The target is a GvpL/GvpF family gas vesicle protein from Streptomyces: MTEVITYAYAVARDTDGVLEAELSGLPGVADAPVHLVHTRHCDDEVAAASPVPAQDFQEAALRTHLEDLDWLESVARAHHRVIEALAARTTVLPLRLATVVAA

The starting design is a 94-residue minibinder: MKKKKKIKKKKLTYKDKNGKEFTFYFVFIYPDKSEESSTLIRMAEMIAFLLAKGDFELAKSLLEKMKKKFGVKWKLSIEKRGDNEYWIYIEEIQ

Predicted starting complex, target first:
Amino acid sequence: MTEVITYAYAVARDTDGVLEAELSGLPGVADAPVHLVHTRHCDDEVAAASPVPAQDFQEAALRTHLEDLDWLESVARAHHRVIEALAARTTVLPLRLATVVAA
Amino acid sequence: MKKKKKIKKKKLTYKDKNGKEFTFYFVFIYPDKSEESSTLIRMAEMIAFLLAKGDFELAKSLLEKMKKKFGVKWKLSIEKRGDNEYWIYIEEIQ
């Protein structure tokens, strides 16, 4: 059974409500879809995130994967792609590579 | 002939599990806005995180692997400048 956790890319401002369309079809880390989650701080603040397998992104697995530079590079490229898509439209606060939130 | 330098700096702070704050200064020399340079910055930020967690062996291993893979085009180095202050240099070799 594969448990899913959340990979978080960035916090951004979505005052126009257009960021979801900008992320449509953009593959994220592990080829996962990218979606927006409203934060609890204010109505126009969102976090861009993807569901990822816990078995690949939980701490023990992540430590093993960090020794695999090709894997790490692929995650970094996807992370950057999401940040670039957001930055084209709004102010973006990028989060650290491999920032995950348990359910 | 005199090299024309483009230097970009980024400050990042992380706290360890005990609340101890670490400061990292990223110095990017000759940064073209490219997929490769942006990818390197993201990977270097992971090294900073590992250093702040006290995972020095993994941080060192990651840096050495990055030097091997990217060292033809990129010079990568880390300089400790204080108890909790690191400077990370990413320079494009021309």
């Amino acid at each position: 059974m594969t448990e899913v956790i959340t990979y978080a890319y960035a916090v951004a401002r979505d005052t126009d409500g257009v960021l979801e369309a900008e992320l449509s079809g953009l593959p994220g880390v592990a080829d996962a879809p990218v979606h927006l989650v409203h934060t609890r701080h204010c109505d126009d603040e969102v976090a861009a995130a993807s569901p990822v397998p816990a078995q690949d992104f939980q701490e023990a697995a992540l430590r093993t994967h960090l020794e695999d530079l090709d894997w790490l590079e692929s995650v970094a490229r996807a992370h950057h792609r999401v940040i670039e898509a957001l930055a084209a439209r709004t102010t973006v606060l990028p989060l650290r590579l491999a920032t995950v939130v348990a359910a | 002939m005199k090299k024309k330098k483009k230097i970009k700096k980024k400050k990042l702070t992380y706290k360890d599990k005990n609340g101890k704050e670490f400061t990292f200064y990223f110095v990017f020399i000759y940064p073209d806005k490219s997929e490769e340079s942006s990818t390197l910055i993201r990977m270097a930020e992971m090294i900073a995180f590992l250093l702040a967690k006290g995972d020095f062996e993994l941080a060192k291993s990651l840096l050495e692997k990055m030097k091997k893979k990217f060292g033809v085009k990129w010079k990568l180095s880390i300089e400790k400048r204080g108890d909790n202050e690191y400077w990370i240099y990413i320079e494009e070799i021309q």

The site covers a largely helical stretch of the target from E59 to R81, where leucines lie among charged residues, and the loop residues R96, L97 and A98. All structures are computed, as is every verdict on whether binding improves, declines or holds steady.

Problem: Binder S38, in helix 1, hydrogen-bonds to target H80, while binder R81, in strand 3, has no lasting target contact. What does S38A+R81I do?

Solution: The predicted effect is positive, and this becomes the parent sequence. A38 rests against H80 without the hydrogen bond, which thus appears dispensable. The contacts do not explain the gain, and either replacement could be responsible.

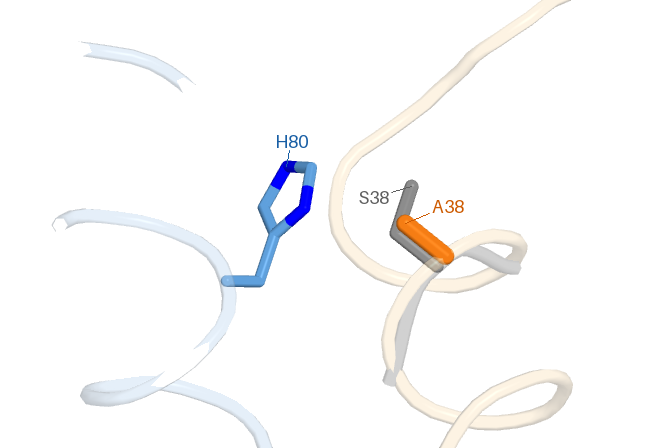
S38A beside target H80, with the old side chain gray, the new one orange and target residues blue. These views use one predicted model apiece and draw its polar contacts as dashes; only those that persist from model to model count as bonds in the text.

Problem: Binder E35 forms salt bridges with target R77 and R81, A38 touches H80, and F70 in helix 2 touches E73. How does E35K+A38V+F70E fare?

Solution: It comes out far behind in the prediction, with no reliable placement on the target. Repulsion is plausible, since lysine would face arginines and glutamate another glutamate.

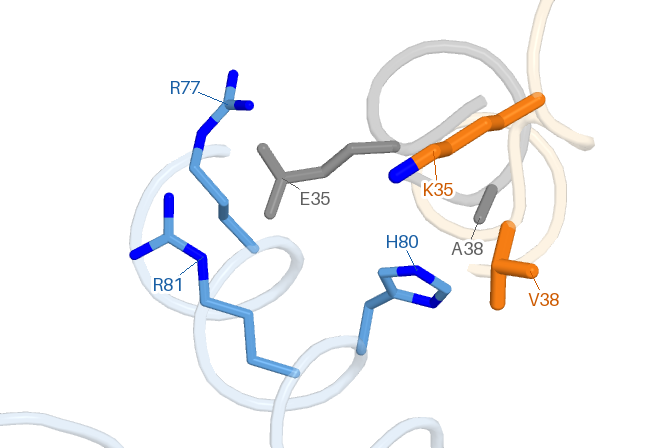
E35K and A38V, overlaid on the earlier design's pose, with target R77, H80 and R81.

Problem: Binder R42 lies against target P94 and L97, F49 against R96, and K65 hydrogen-bonds to the backbone of E67. What follows from R42H+F49M+K65L?

Solution: The predicted effect is strongly negative, and the binding position is again uncertain. Losing the aromatic ring or the hydrogen bond may contribute.

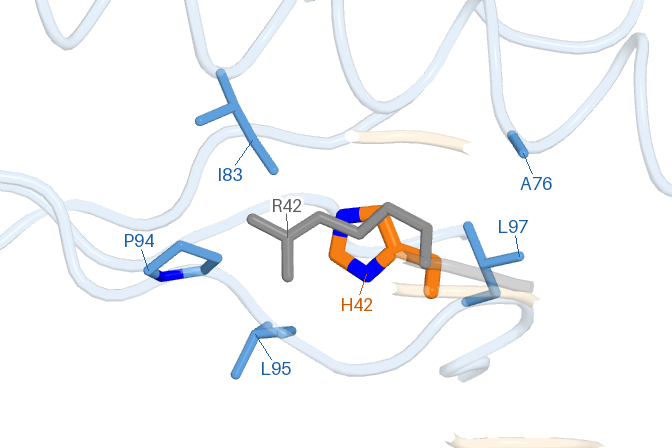
R42H, overlaid on the earlier design's pose, near target A76, P94 and L97.

Problem: Binder L58, in helix 2, touches target R63, L66 and E67. What happens with E35Y+L58F, which also replaces the glutamate facing R77 and R81?

Solution: The modelled interaction gets weaker. F58 keeps the same neighbors, and Y35 lies along R77, H80 and R81. Aromatic contact may not repay the lost salt bridges.

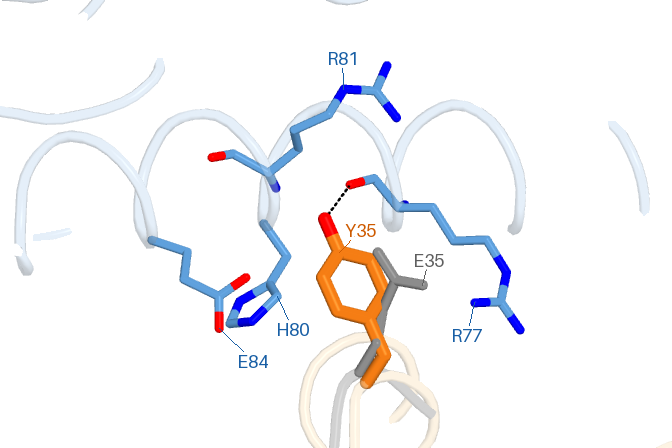
E35Y with target R77, H80, R81 and E84.

Problem: Binder R42 meets the target loop, and K65 meets target E67 and L69. How does R42Y+K65G compare?

Solution: It comes out behind in the prediction. Y42 reaches H79, H80 and L97, but G65 only grazes L69. Glycine gives up the hydrogen bond and may loosen helix 2.

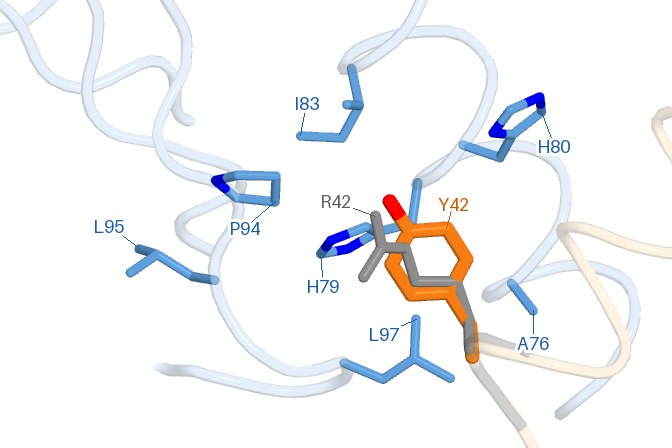
R42Y among target H79, H80, P94 and L97.

Problem: Binder T39 touches target A76, R42 touches P94 and L97, and L58 touches R63, L66 and E67. What does T39V+R42L+L58K do?

Solution: The modelled interaction gets stronger, making this the new parent sequence. V39 contacts A76 and R77, L42 nestles among A76, H79, H80 and L97, and K58 forms a salt bridge with E67. Binder T13 and E45 also gain hydrogen bonds to the target loop. Better nonpolar packing and charge pairing probably help, though their shares are unknown.

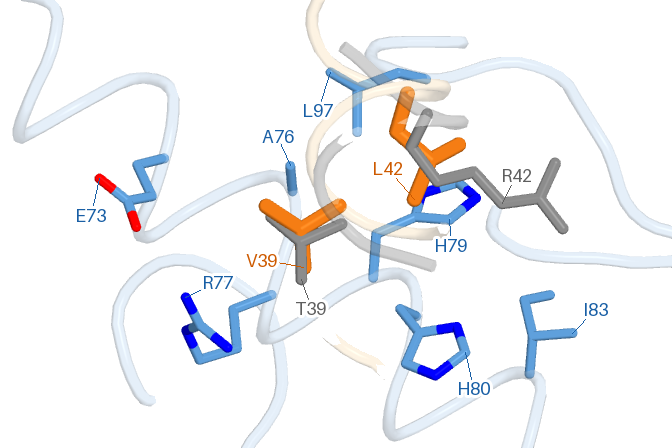
R42L and T39V with target A76, R77, H79, H80 and L97.

Problem: In helix 1 of this parent sequence, E35 pairs with target R77 and R81, and K53 with target E59. What is the effect of E35S+K53F?

Solution: The predicted effect is negative. S35 only brushes H80 and E84, while F53 leans on E59 and R63. Removing salt bridges at both ends of the helix is a likely cause.

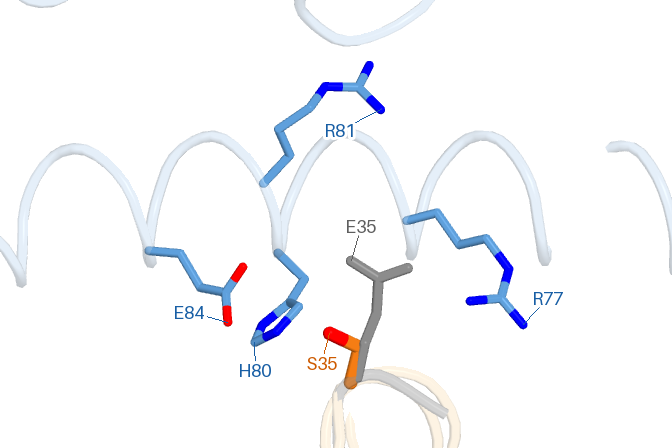
E35S with target R77, H80, R81 and E84.

Problem: Binder F49 now sits against target E59, L62, R63 and L66, K53 pairs with E59, and loop residue K33 has no consistent partner. How does K33M+F49L+K53F fare?

Solution: The modelled interaction gets much weaker. M33 stays unengaged, F53 cannot form the salt bridge, and L49 hardly reaches L62, L66 or R96. Leucine may be too small to cover the ring's patch.

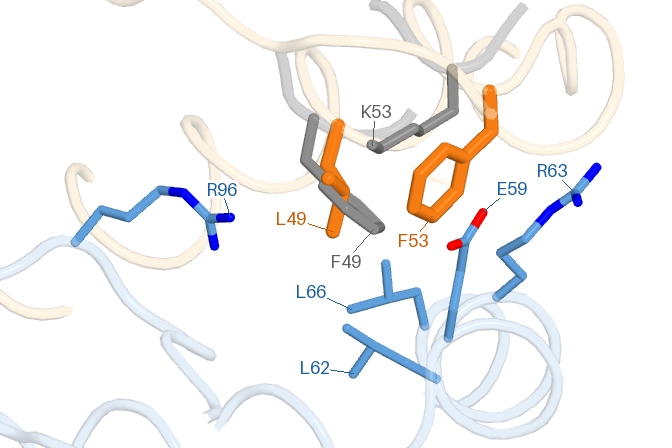
F49L and K53F with target E59, L62, R63, L66 and R96.

Problem: Binder A38 touches target H80, while E35 and K53 supply salt bridges. What comes of E35S+A38G+K53F?

Solution: This variant comes out behind in the prediction. S35 and G38 only skim H80, and F53 touches E59. The missing charge pairs could account for this, leaving glycine's role unclear.

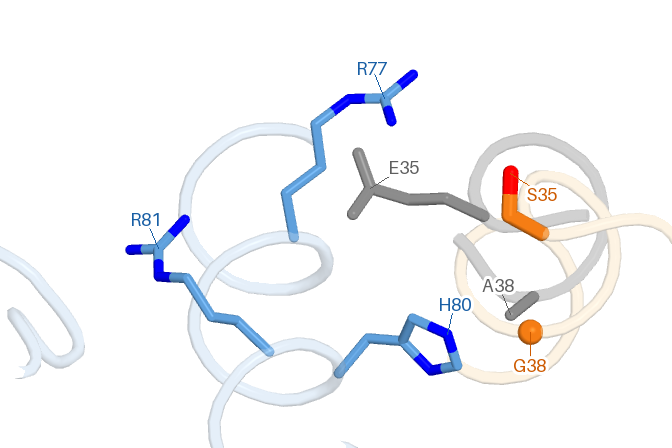
E35S and A38G with target R77, H80 and R81.

Problem: Binder L62, in helix 2, touches target L72, F49 covers target L62 and L66, and E35 pairs with the arginines. What does E35P+F49V+L62V do?

Solution: The predicted effect is strongly negative. P35 grazes H80, V49 contacts R96 instead, and V62 contacts E67. The shorter side chains apparently abandon the target's leucines, and proline carries no charge.

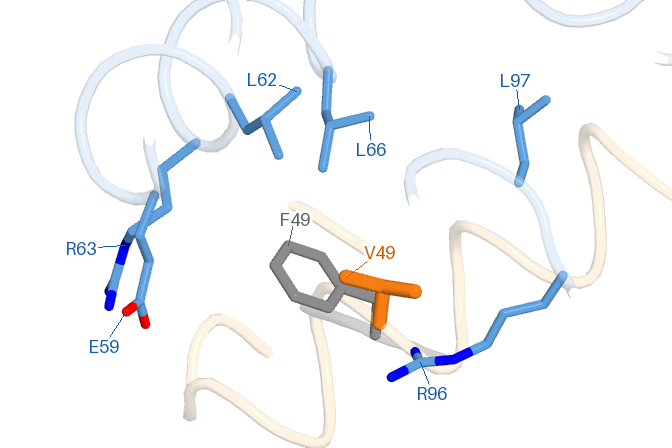
F49V with target E59, L62, R63, L66 and R96.

Problem: Binder D55, in the loop between the helices, forms a salt bridge with target R63, as K53 does with E59. How does K53F+D55E compare?

Solution: The modelled interaction gets weaker. E55 preserves its salt bridge, while F53 merely lies against E59 and R63, so the lost lysine is the likelier cause.

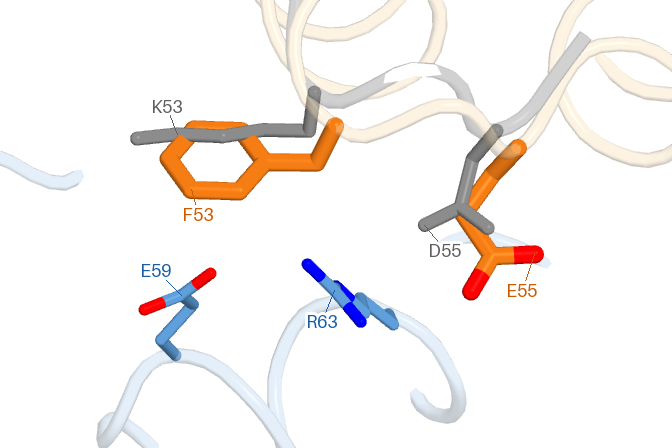
K53F and D55E with target E59 and R63.

Problem: Binder L42 sits among target A76, H79, H80 and L97, K53 pairs with E59, and F70 grazes E73. What follows from L42A+K53R+F70Y?

Solution: It comes out behind in the prediction. R53 keeps the salt bridge and Y70 hydrogen-bonds to E73, but A42 reaches only L97, and binder T13 and E45 lose their loop contacts. Alanine probably leaves the space underfilled.

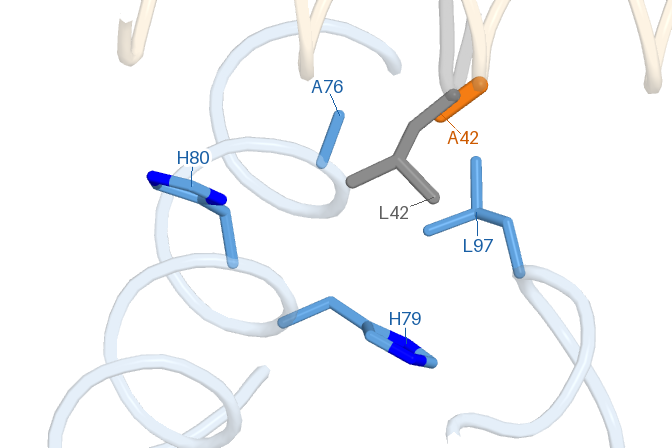
L42A with target A76, H79, H80 and L97.

Problem: Binder T13, in strand 1, hydrogen-bonds through its backbone to target R96, E35 pairs with R77 and R81, and M46 touches L66, L72, L97 and A98. What does T13I+E35S+M46G do?

Solution: The modelled interaction stays about the same, and the parent sequence is kept. I13 retains the backbone bond, but S35 and G46 make only faint contact. The contacts do not explain this tolerance, which suggests that neither E35 nor M46 is indispensable.

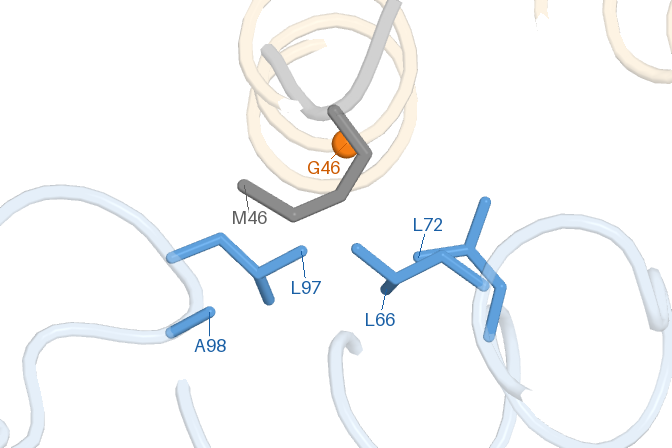
M46G with target L66, L72, L97 and A98.

Problem: In helix 1, binder A38 touches target H80, and L50 touches R63 and L66. How does A38P+L50F fare?

Solution: The modelled interaction gets much weaker. Both new residues keep those neighbors, but binder E35 loses its hold on R77 and H80. Proline may distort the helix, and phenylalanine may crowd its site.

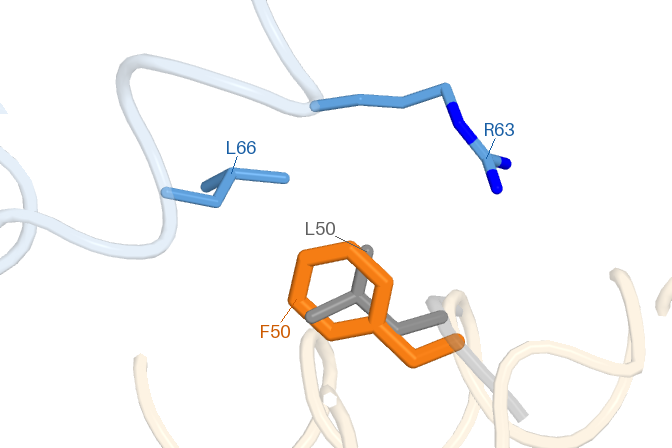
L50F with target R63 and L66.

Problem: Binder L12, in strand 1, grazes target R96, while K53 and D55 pair with E59 and R63. What is the effect of L12E+K53F+D55E?

Solution: The predicted effect is negative. E12 gains a salt bridge with R96 and E55 keeps one with R63, which seemingly fails to offset F53's lost pairing with E59.

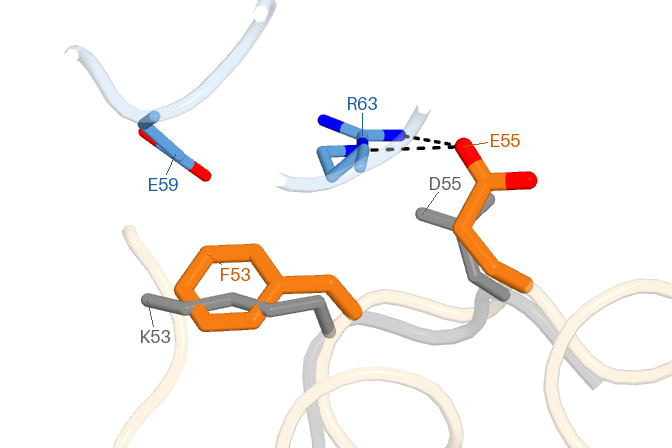
K53F and D55E beside target E59 and R63.

Problem: Binder M43 lies against target L69, L72 and E73, and E45 touches R96 and hydrogen-bonds to the backbone of L97. What comes of M43F+E45S?

Solution: It comes out far behind in the prediction. S45 keeps its contacts and F43 adds A76 and L97, but binder M46 loses L72 and T13 loses R96. The rigid ring may displace its neighbors, or the charge beside R96 may be missed.

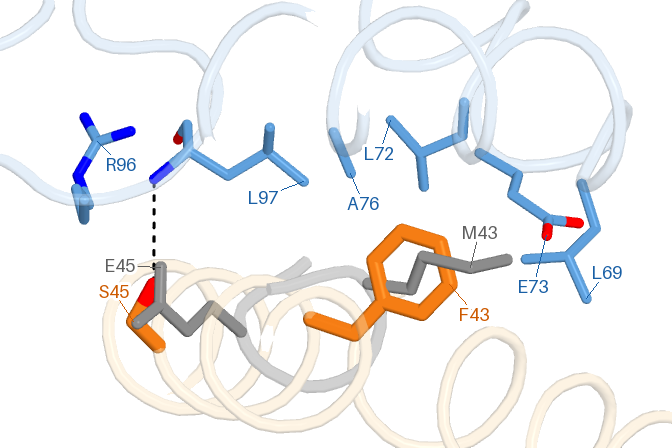
M43F and E45S with target L69, L72, E73, A76, R96 and L97.

Problem: Binder Y14, in strand 1, rests on target R96, and L50 on R63 and L66. What does Y14R+L50F do?

Solution: The predicted effect is strongly negative. R14 puts positive charge beside R96, F50 retains only L66, and binder T13, L42 and E45 lose contacts with the target loop. Repulsion and crowding could both contribute.

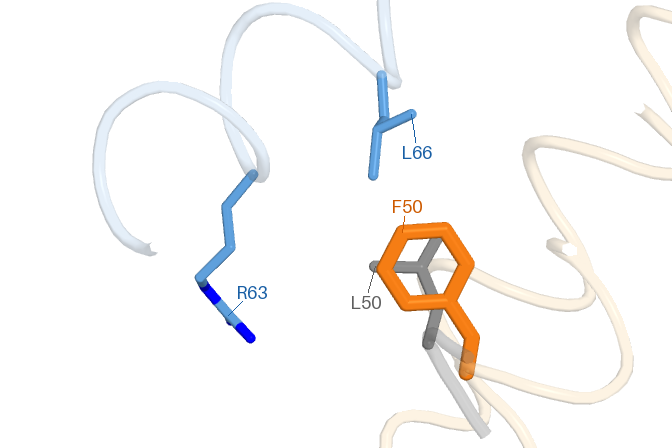
L50F beside target R63 and L66.

The best design carries S38A+T39V+R42L+L58K+R81I and comes out far ahead of the start in the prediction, with a confidently modelled interface: MKKKKKIKKKKLTYKDKNGKEFTFYFVFIYPDKSEESAVLILMAEMIAFLLAKGDFEKAKSLLEKMKKKFGVKWKLSIEKIGDNEYWIYIEEIQ

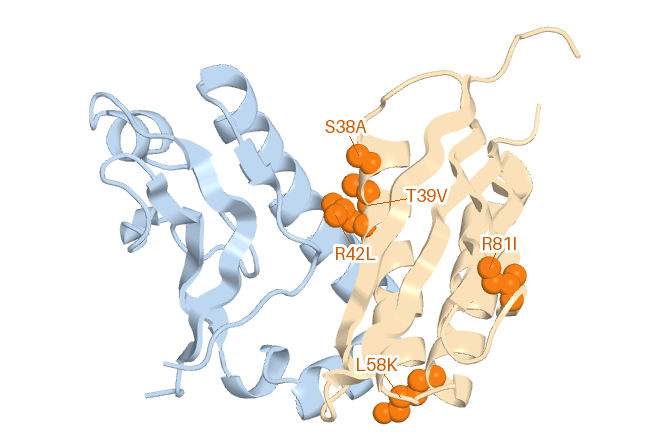
The whole final complex, with the target pale blue, the binder pale orange and side chains that differ from the start as orange spheres.

Against this target, the predictions favor a nonpolar face on binder helix 1: small A38 at target H80, V39 and L42 around A76, flexible M43 at L69 and L72, and F49 and L50 over L66. Around it they favor complementary charges, with binder K53 at target E59, D55 at R63, K58 at E67 and, less strictly, E35 at R77 and R81. Binder T13, Y14 and E45 hold the target loop at R96 and L97.

They disfavor variants that bring like charges together, put proline in helix 1, shrink binder position 42 to alanine, remove the ring at 49, or place phenylalanine at 43, 50 or 53. Every replacement came with others, so these preferences remain inferences.